# A nanobody against acyl carrier protein: reading the interface edit by edit

Target, an acyl carrier protein from Planctomycetota (possibly one domain of it): MSEPLPDAEIEAKVVEAIADQLGIPKSDVTPTSEFNAICDSLDKAELMMEFEDLFEISITDDSATKLTTVSDAVRYIQRTMKES

Starting binder, a nanobody: DVQLQASGGGSVQAGGSLRLSCVASQNIPNRYGMGWYRQVPGSQRERVALIRDDRAHYAGSVEGRFTISRDNAKNSIYLQMNNLKPEDSAVYYCRAFYSRSYWGQGTQVTVSS

## The site on the target

Acyl carrier proteins ferry growing fatty acid chains between enzymes. Our binder sits on a helical face with two characters. Leu42, Ala45 and Met49 offer a greasy strip, and around them lie acids: Asp43, Glu46, Glu50, Glu52, Asp53 and Asp61.

The starting nanobody answers both. Its Leu50 packs on the strip, while Arg47, Arg52, Arg55 and Arg95 pair with acids. Tyr37 hydrogen-bonds to Glu46, Phe97 packs on Glu46 and Met49, and His57 packs on Leu42 and Ala45.

Nothing here is measured: the complexes are predicted structures, and each binding effect is judged from them. Binder numbering simply runs along the chain. Each variant is compared with the baseline, the best design so far, so try guessing before I give the outcome.

## Three loops around Met49

The first variant puts lysine in place of Arg31 in CDR1, and tyrosine in place of Ile51 in CDR2. Arg31 lightly touches the target's Glu52 and Ser58; Ile51 grazes Met49. The variant ranks lower, and the baseline stays. The model finds no settled placement, so there are no new contacts to read. Lysine keeps the positive charge; tyrosine is bulkier than isoleucine and may crowd its spot, though the pair can't be separated.

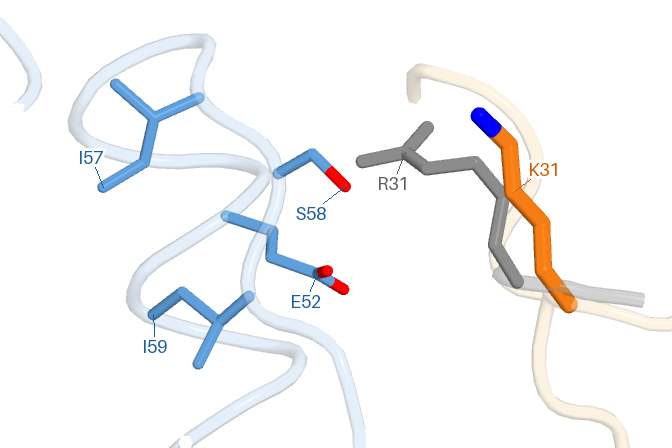
Lysine in place of Arg31, near the target's Glu52, Ile57, Ser58 and Ile59; old side chain gray, new one orange, target residues blue. In every panel, a dashed line is a polar contact in that particular model; the discussion ignores those that don't recur across predictions.

Next, three edits: glycine in place of Arg31, tryptophan in place of Tyr58 in CDR2, and isoleucine in place of Phe97 in CDR3. Tyr58 only brushes Leu42, while Phe97 packs on Glu46 and Met49. The result is a predicted loss, and the baseline is unchanged. Again the pose is too uncertain to interpret. Glycine does remove a positive charge near Glu52, which may contribute.

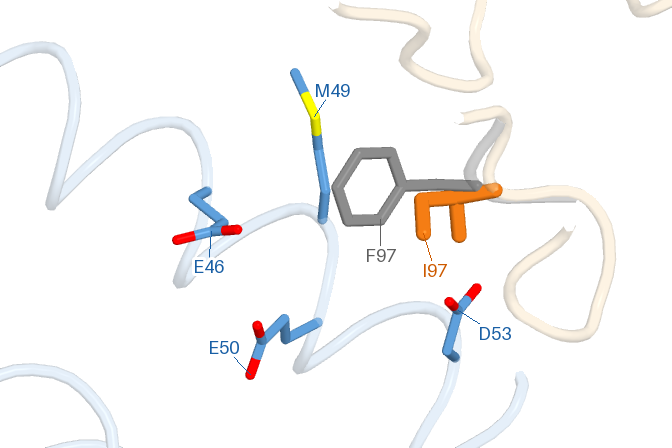
Isoleucine in place of Phe97, laid onto the earlier pose, with the target's Glu46, Met49, Glu50 and Asp53.

Now tyrosine in place of Gly33 in CDR1, histidine in place of Leu50 in CDR2, and glycine in place of Arg100 in CDR3. Gly33 grazes Met49, and Arg100 grazes the target's Asp53. Leu50 is the central one, packing on Leu42, Ala45, Glu46 and Met49. This combination is predicted to be strongly damaging and is dropped. Without a reliable pose we can only infer: histidine is more polar than leucine, a poor match for the greasy strip.

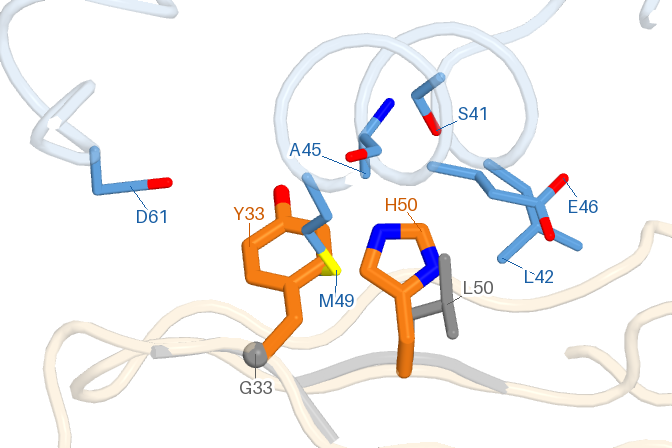
Histidine in place of Leu50 and tyrosine in place of Gly33, laid onto the earlier pose, with the target's Ser41, Leu42, Ala45, Glu46, Met49 and Asp61.

## The middle of CDR2 and its CDR3 neighbor

Here we have isoleucine in place of Leu50 and lysine in place of Phe97, two residues that both pack on Glu46 and Met49. Together they are predicted to improve binding, and both become part of the baseline. Ile50 still packs on Leu42, Glu46 and Met49, though no longer on Ala45. Lys97 packs on Met49 and forms a salt bridge with the target's Asp53. Some contacts disappear elsewhere, including Arg95's salt bridge with Glu50. A positive charge suits this acidic surface, a likely reason, but the edits arrive together and share the credit.

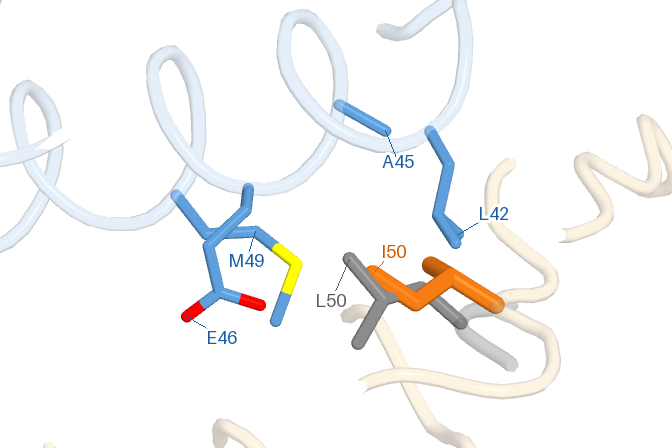
Isoleucine in place of Leu50, with the target's Leu42, Ala45, Glu46 and Met49.

On that new baseline, we try tyrosine in place of Arg31, valine in place of Ile50, and arginine in place of Tyr58. Arg31 now hydrogen-bonds to Ser58, Ile50 packs as just described, and Tyr58 still only brushes Leu42. The variant ranks far lower, so all three edits go. Its placement is unclear. One plausible factor is that tyrosine gives up arginine's charge beside an acidic surface.

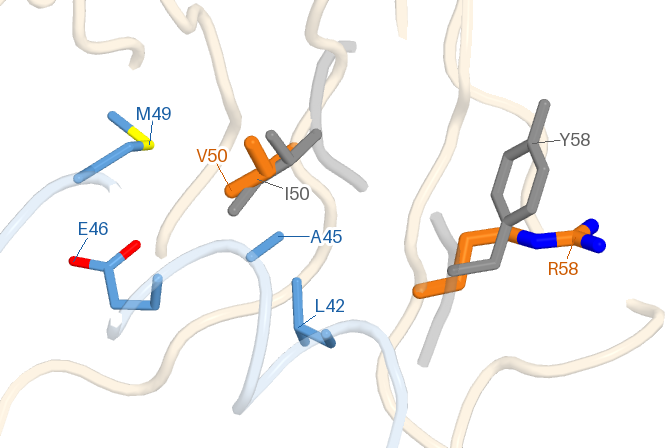
Valine in place of Ile50 and arginine in place of Tyr58, with the target's Leu42, Ala45, Glu46 and Met49.

## The fringes of CDR1 and CDR3

This variant carries lysine in place of Met34 in CDR1, plus glycine in place of Ser99 and aspartate in place of Ser101, both in CDR3. Met34 and Ser101 have no steady contact with the target, and Ser99 only grazes its Asp53. The prediction is a gain, and all three edits are carried forward. Yet none of the new residues makes a steady contact; the one addition is Arg55 packing on the target's Thr65. The contacts don't really explain this improvement.

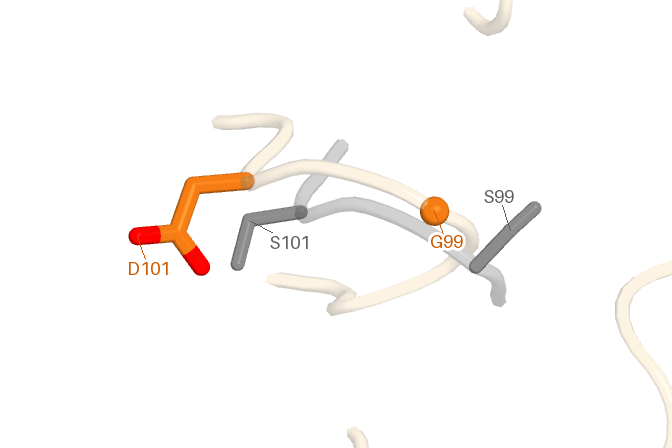
Glycine in place of Ser99 and aspartate in place of Ser101; no target residue is close enough to be drawn.

Staying at the fringes, we put aspartate in place of Asn30 in CDR1 and leucine in place of Tyr98 in CDR3. Neither old residue holds a steady contact. The pair is predicted to impair binding, and the baseline stands. The new residues make no steady contacts either, but Arg31 loses a salt bridge with Glu52, Ile50 its packing on Ala45, and Arg52 its packing on Asp61. Perhaps a new negative charge is unwelcome near so many acids.

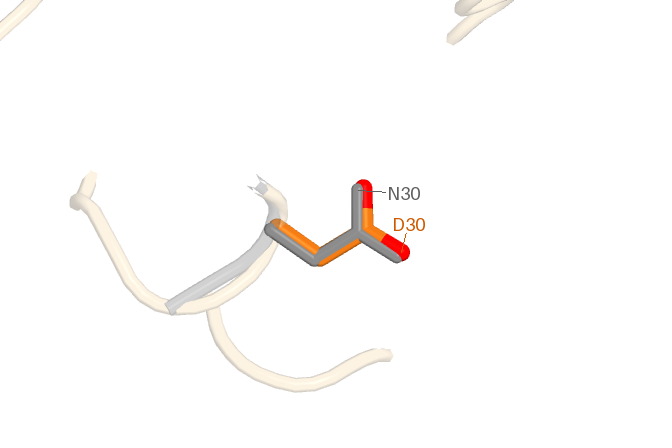
Aspartate in place of Asn30; no target residue is close enough to be drawn.

## The greasy strip

Back to the center, with tyrosine in place of Gly33, serine in place of Ile50, and lysine in place of Arg52. Gly33 grazes Met49, and Ile50 now packs on Leu42, Ala45, Glu46 and Met49. Arg52 is busy: it packs on Met49 and Asp61, forms salt bridges with Glu52 and Asp61, and hydrogen-bonds to the backbone of Ile59. A large predicted loss follows, and nothing is kept. No trustworthy pose emerges. Serine is small and polar, so it probably gives the strip much less to pack against.

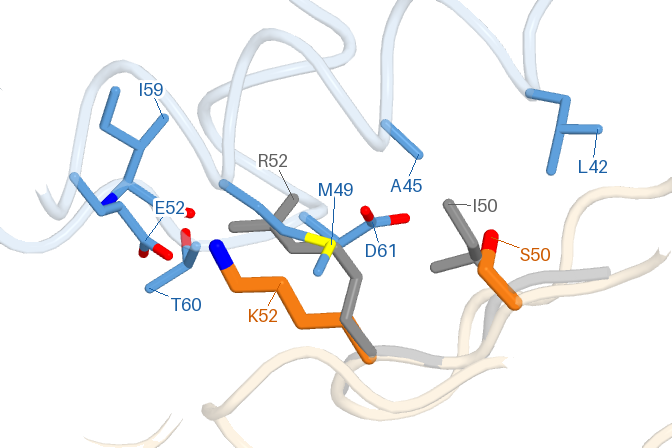
Lysine in place of Arg52 and serine in place of Ile50, laid onto the earlier pose, with the target's Leu42, Ala45, Met49, Glu52, Ile59, Thr60 and Asp61.

A subtler version: valine in place of Ile50, with proline in place of Ala59, a CDR2 residue that brushes Leu42. This one is expected to reduce affinity sharply, and the baseline holds. The modelled complex is again unsettled. Valine is slightly smaller than isoleucine, which may cost packing, but proline could equally be responsible.

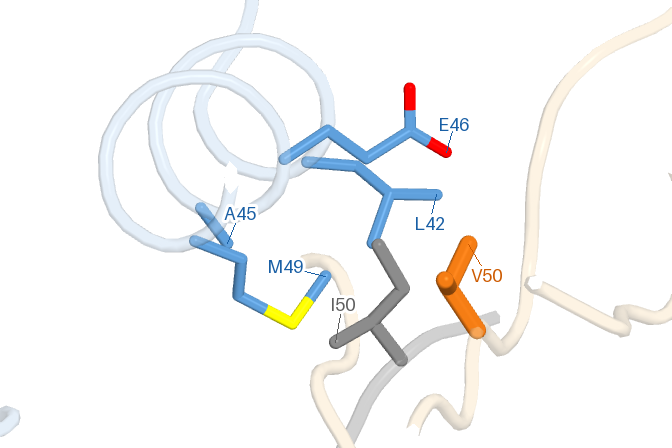
Valine in place of Ile50, with the target's Leu42, Ala45, Glu46 and Met49.

Two leucines come next, both in CDR1: one in place of Ile28, which has no steady contact, and one in place of Gly33, which only grazes Met49. They are predicted to be advantageous, and both join the baseline. Leu33 now packs on Met49 and Glu50, while Leu28 remains without a steady contact. Arg31 swaps its salt bridge with Glu52 for a hydrogen bond to the backbone of Ile57. The added greasy surface at position 33 is the likeliest reason, though the edits weren't tried apart.

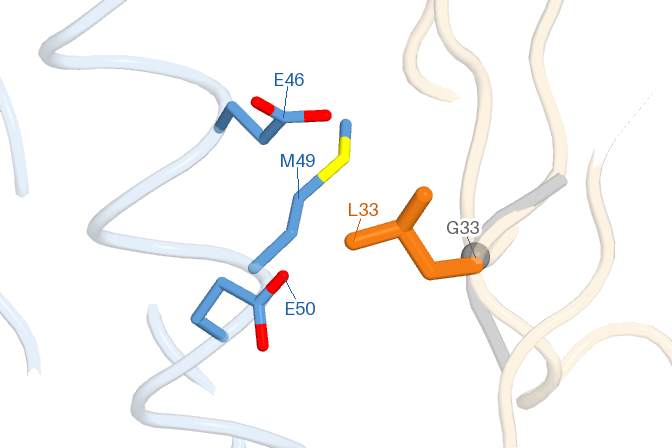
Leucine in place of Gly33, with the old binder laid onto the new pose and the target's Glu46, Met49 and Glu50.

## The charged ring

Now glutamine in place of Arg31 and aspartate in place of Tyr98. Arg31 hydrogen-bonds to Ser58 and to the backbone of Ile57; Tyr98 grazes the target's Asp53. The variant ranks far lower and is set aside. Gln31 merely grazes Asp53, and Asp98 has no steady contact. Lys34 and Arg52 gain salt bridges with Asp53, but Leu33 loses its packing on Met49 and Glu50. The edits remove a positive charge and add a negative one, a likely mismatch with this target.

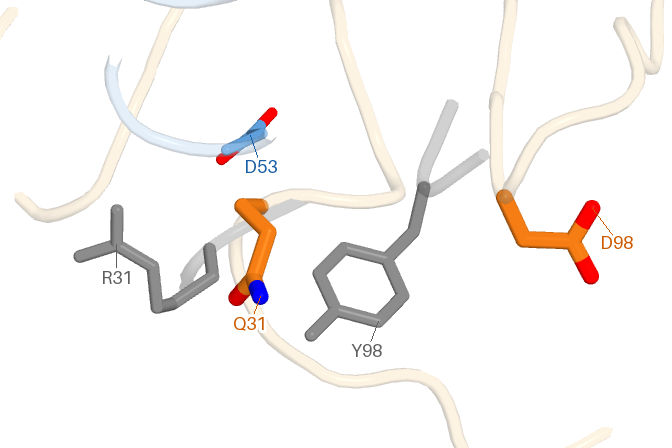
Glutamine in place of Arg31 and aspartate in place of Tyr98, with the old binder laid onto the new pose and the target's Asp53.

What about leucine in place of Arg31 and tyrosine in place of Arg52? Arg52 currently packs on Met49 and Glu52 and forms a salt bridge with Glu52. The pair is predicted to be severely damaging, so both arginines remain. The new arrangement can't be read with confidence, but two positive charges are gone from an acidic site, a reasonable suspect.

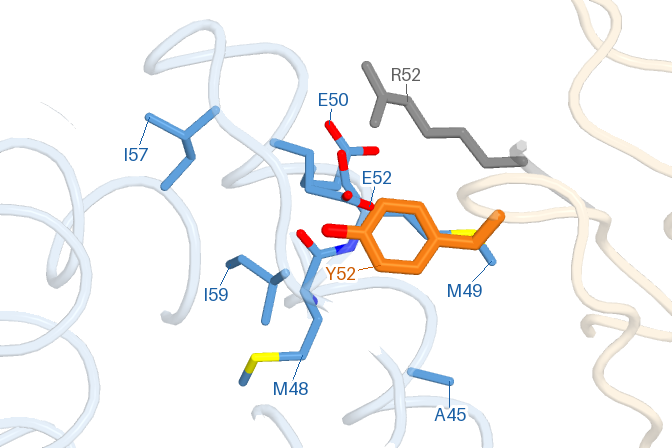
Tyrosine in place of Arg52, laid onto the earlier pose, with the target's Ala45, Met48, Met49, Glu50, Glu52, Ile57 and Ile59.

Leucine in place of Arg31 returns, now with serine in place of His57 and isoleucine in place of Tyr58. His57 packs on Ala45 and hydrogen-bonds to Asp61; Tyr58 brushes Leu42. Predicted binding falls a long way, and the baseline survives. No dependable contacts can be listed. Serine is much smaller than histidine and may not fill the same space.

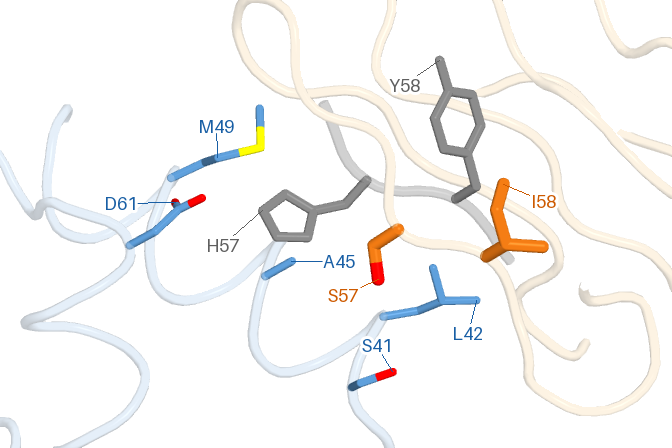
Serine in place of His57 and isoleucine in place of Tyr58, with the target's Ser41, Leu42, Ala45, Met49 and Asp61.

Next, arginine in place of the binder's own Asp53 in CDR2, and glutamine in place of Tyr58. That Asp53 sits close to the target's Glu52, like charge near like charge. Even so, this variant ranks far lower and is rejected. Arg53 makes no steady contact, Gln58 still only brushes Leu42, and Arg31 loses its hydrogen bond to the backbone of Ile57. Those changes look too modest to explain so large a drop.

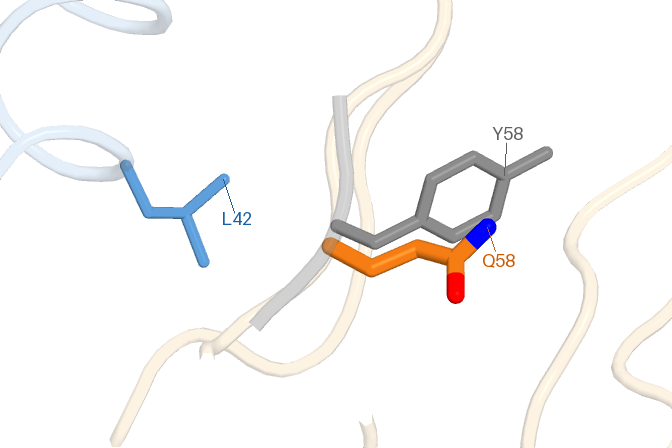
Glutamine in place of Tyr58, with the target's Leu42.

Two more arginines: leucine in place of Arg52, and lysine in place of Arg95 in CDR3, which forms salt bridges with Glu46 and Glu50. The outcome is a large predicted loss, with neither edit retained. The model doesn't settle on a pose. Leucine cannot form Arg52's salt bridge with Glu52, which may matter; lysine at least keeps its charge.

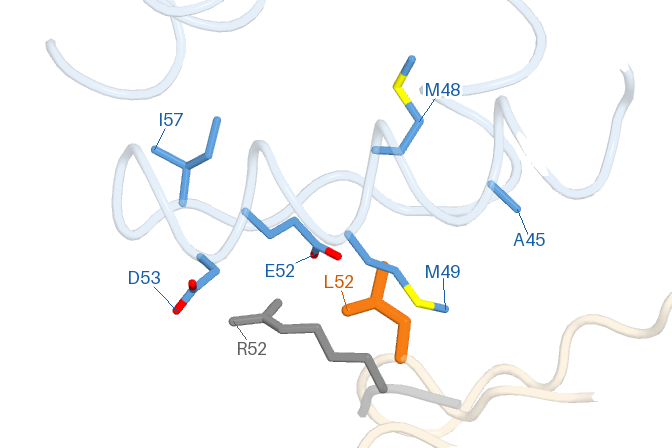
Leucine in place of Arg52, laid onto the earlier pose, with the target's Ala45, Met48, Met49, Glu52, Asp53 and Ile57.

## The CDR3 tip and the Asp61 side

At the tip we place threonine in place of Tyr98 and serine in place of Gly99. Tyr98 grazes the target's Asp53, while Gly99 hydrogen-bonds to it through its own backbone. The variant is expected to bind far less well, and we keep the baseline. Thr98 still grazes Asp53, but Ser99 has no steady contact. Arg31's bond to the Ile57 backbone and Tyr37's packing on Glu46 also vanish. Serine's added bulk may disturb the tip.

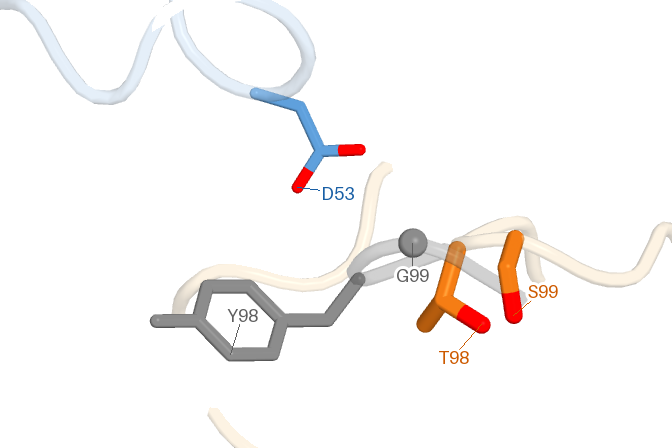
Threonine in place of Tyr98 and serine in place of Gly99, with the target's Asp53.

Over in CDR2, phenylalanine replaces Ile51 and lysine takes the place of Arg55. Ile51 grazes Met49. Arg55 forms a salt bridge with Glu52, packs on Asp61 and hydrogen-bonds to the backbone of Ile59. Predicted binding is badly impaired, and the baseline doesn't move. The pose is unresolved. Lysine keeps the charge but has fewer groups for hydrogen bonding, which may be the shortfall.

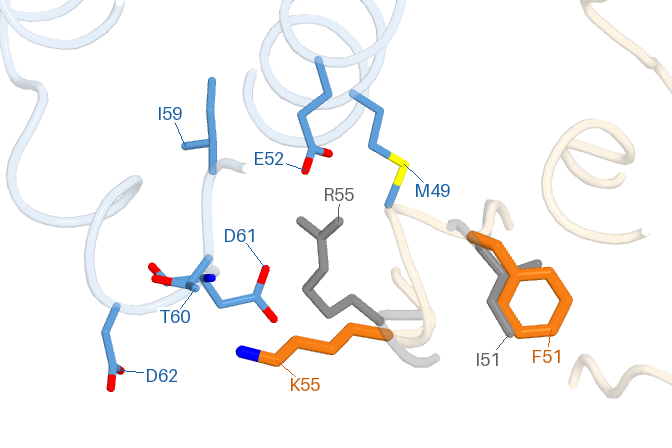
Lysine in place of Arg55 and phenylalanine in place of Ile51, laid onto the earlier pose, with the target's Met49, Glu52, Ile59, Thr60, Asp61 and Asp62.

Then leucine in place of Arg55, aspartate in place of His57, and phenylalanine in place of Tyr98. The old residues keep the contacts we've just met, including His57's hydrogen bond to Asp61. This trio ranks far below the baseline and is discarded. With no firm placement, the simplest inference is charge: aspartate at 57 would face the target's Asp61.

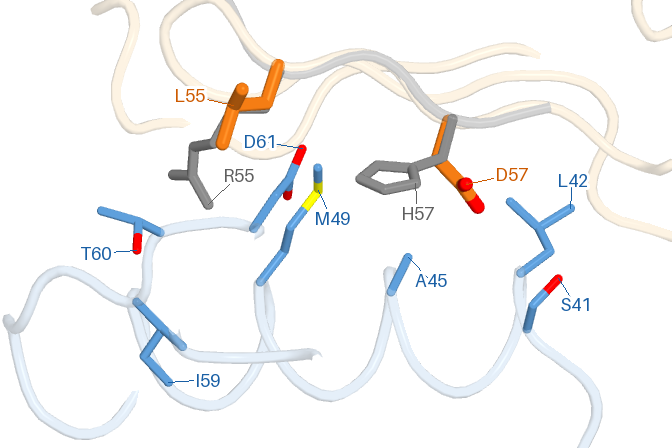
Leucine in place of Arg55 and aspartate in place of His57, laid onto the earlier pose, with the target's Ser41, Leu42, Ala45, Met49, Ile59, Thr60 and Asp61.

Finally, leucine in place of Ile51, lysine in place of Arg55, and aspartate in place of Gly99, whose backbone bonds to the target's Asp53. The prediction is strongly unfavorable, and none of the edits is adopted. The contacts can't be resolved, but aspartate near Asp53 would set two negative charges close together.

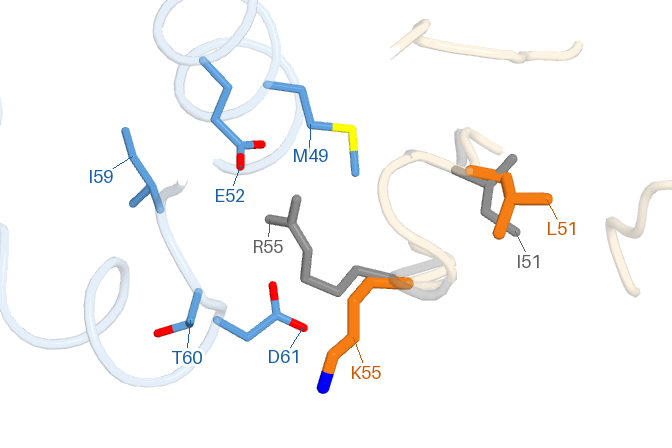
Lysine in place of Arg55 and leucine in place of Ile51, laid onto the earlier pose, with the target's Met49, Glu52, Ile59, Thr60 and Asp61.

So the best design is the baseline that gained Leu28 and Leu33, on top of Lys34, Ile50, Lys97, Gly99 and Asp101. It ranks far above the start, with moderate confidence in its predicted interface.

Final binder: DVQLQASGGGSVQAGGSLRLSCVASQNLPNRYLKGWYRQVPGSQRERVAIIRDDRAHYAGSVEGRFTISRDNAKNSIYLQMNNLKPEDSAVYYCRAKYGRDYWGQGTQVTVSS

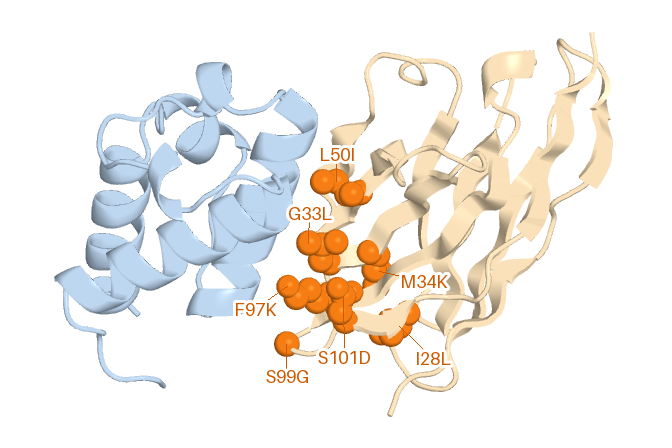
The whole final complex, target pale blue and binder pale orange, with side chains that differ from the start as orange spheres.

## What this target wants from a binder

The predictions favor a greasy center inside a positive ring. At position 50 they favor isoleucine against Leu42, Ala45 and Met49; histidine, serine and valine all appear in variants that rank lower. At 33, leucine arrives with a gain, while tyrosine appears only in losses.

Around that center, they favor arginine at 31, 52 and 55. Every replacement tried there ranks lower, even lysine, though always alongside other edits. Arg95 fits the same pattern on a single trial, and Arg47, never varied, pairs with Asp43 and Glu46. Lysine at 97 arrives with a gain and ends in a salt bridge with Glu50. His57 and Gly99 also look worth keeping, with the same caution about shared edits.

What to avoid? Chiefly, negative charge facing the acids: aspartate at 30, 57, 98 or 99 appears only in losing variants. Asp101, away from any steady contact, comes in with a gain, so this isn't a ban on every acid. Be careful, too, with quiet positions: Ile51, Tyr58 and Tyr98 touch the target only lightly, yet every variant that changes them ranks lower, for reasons the contacts don't settle.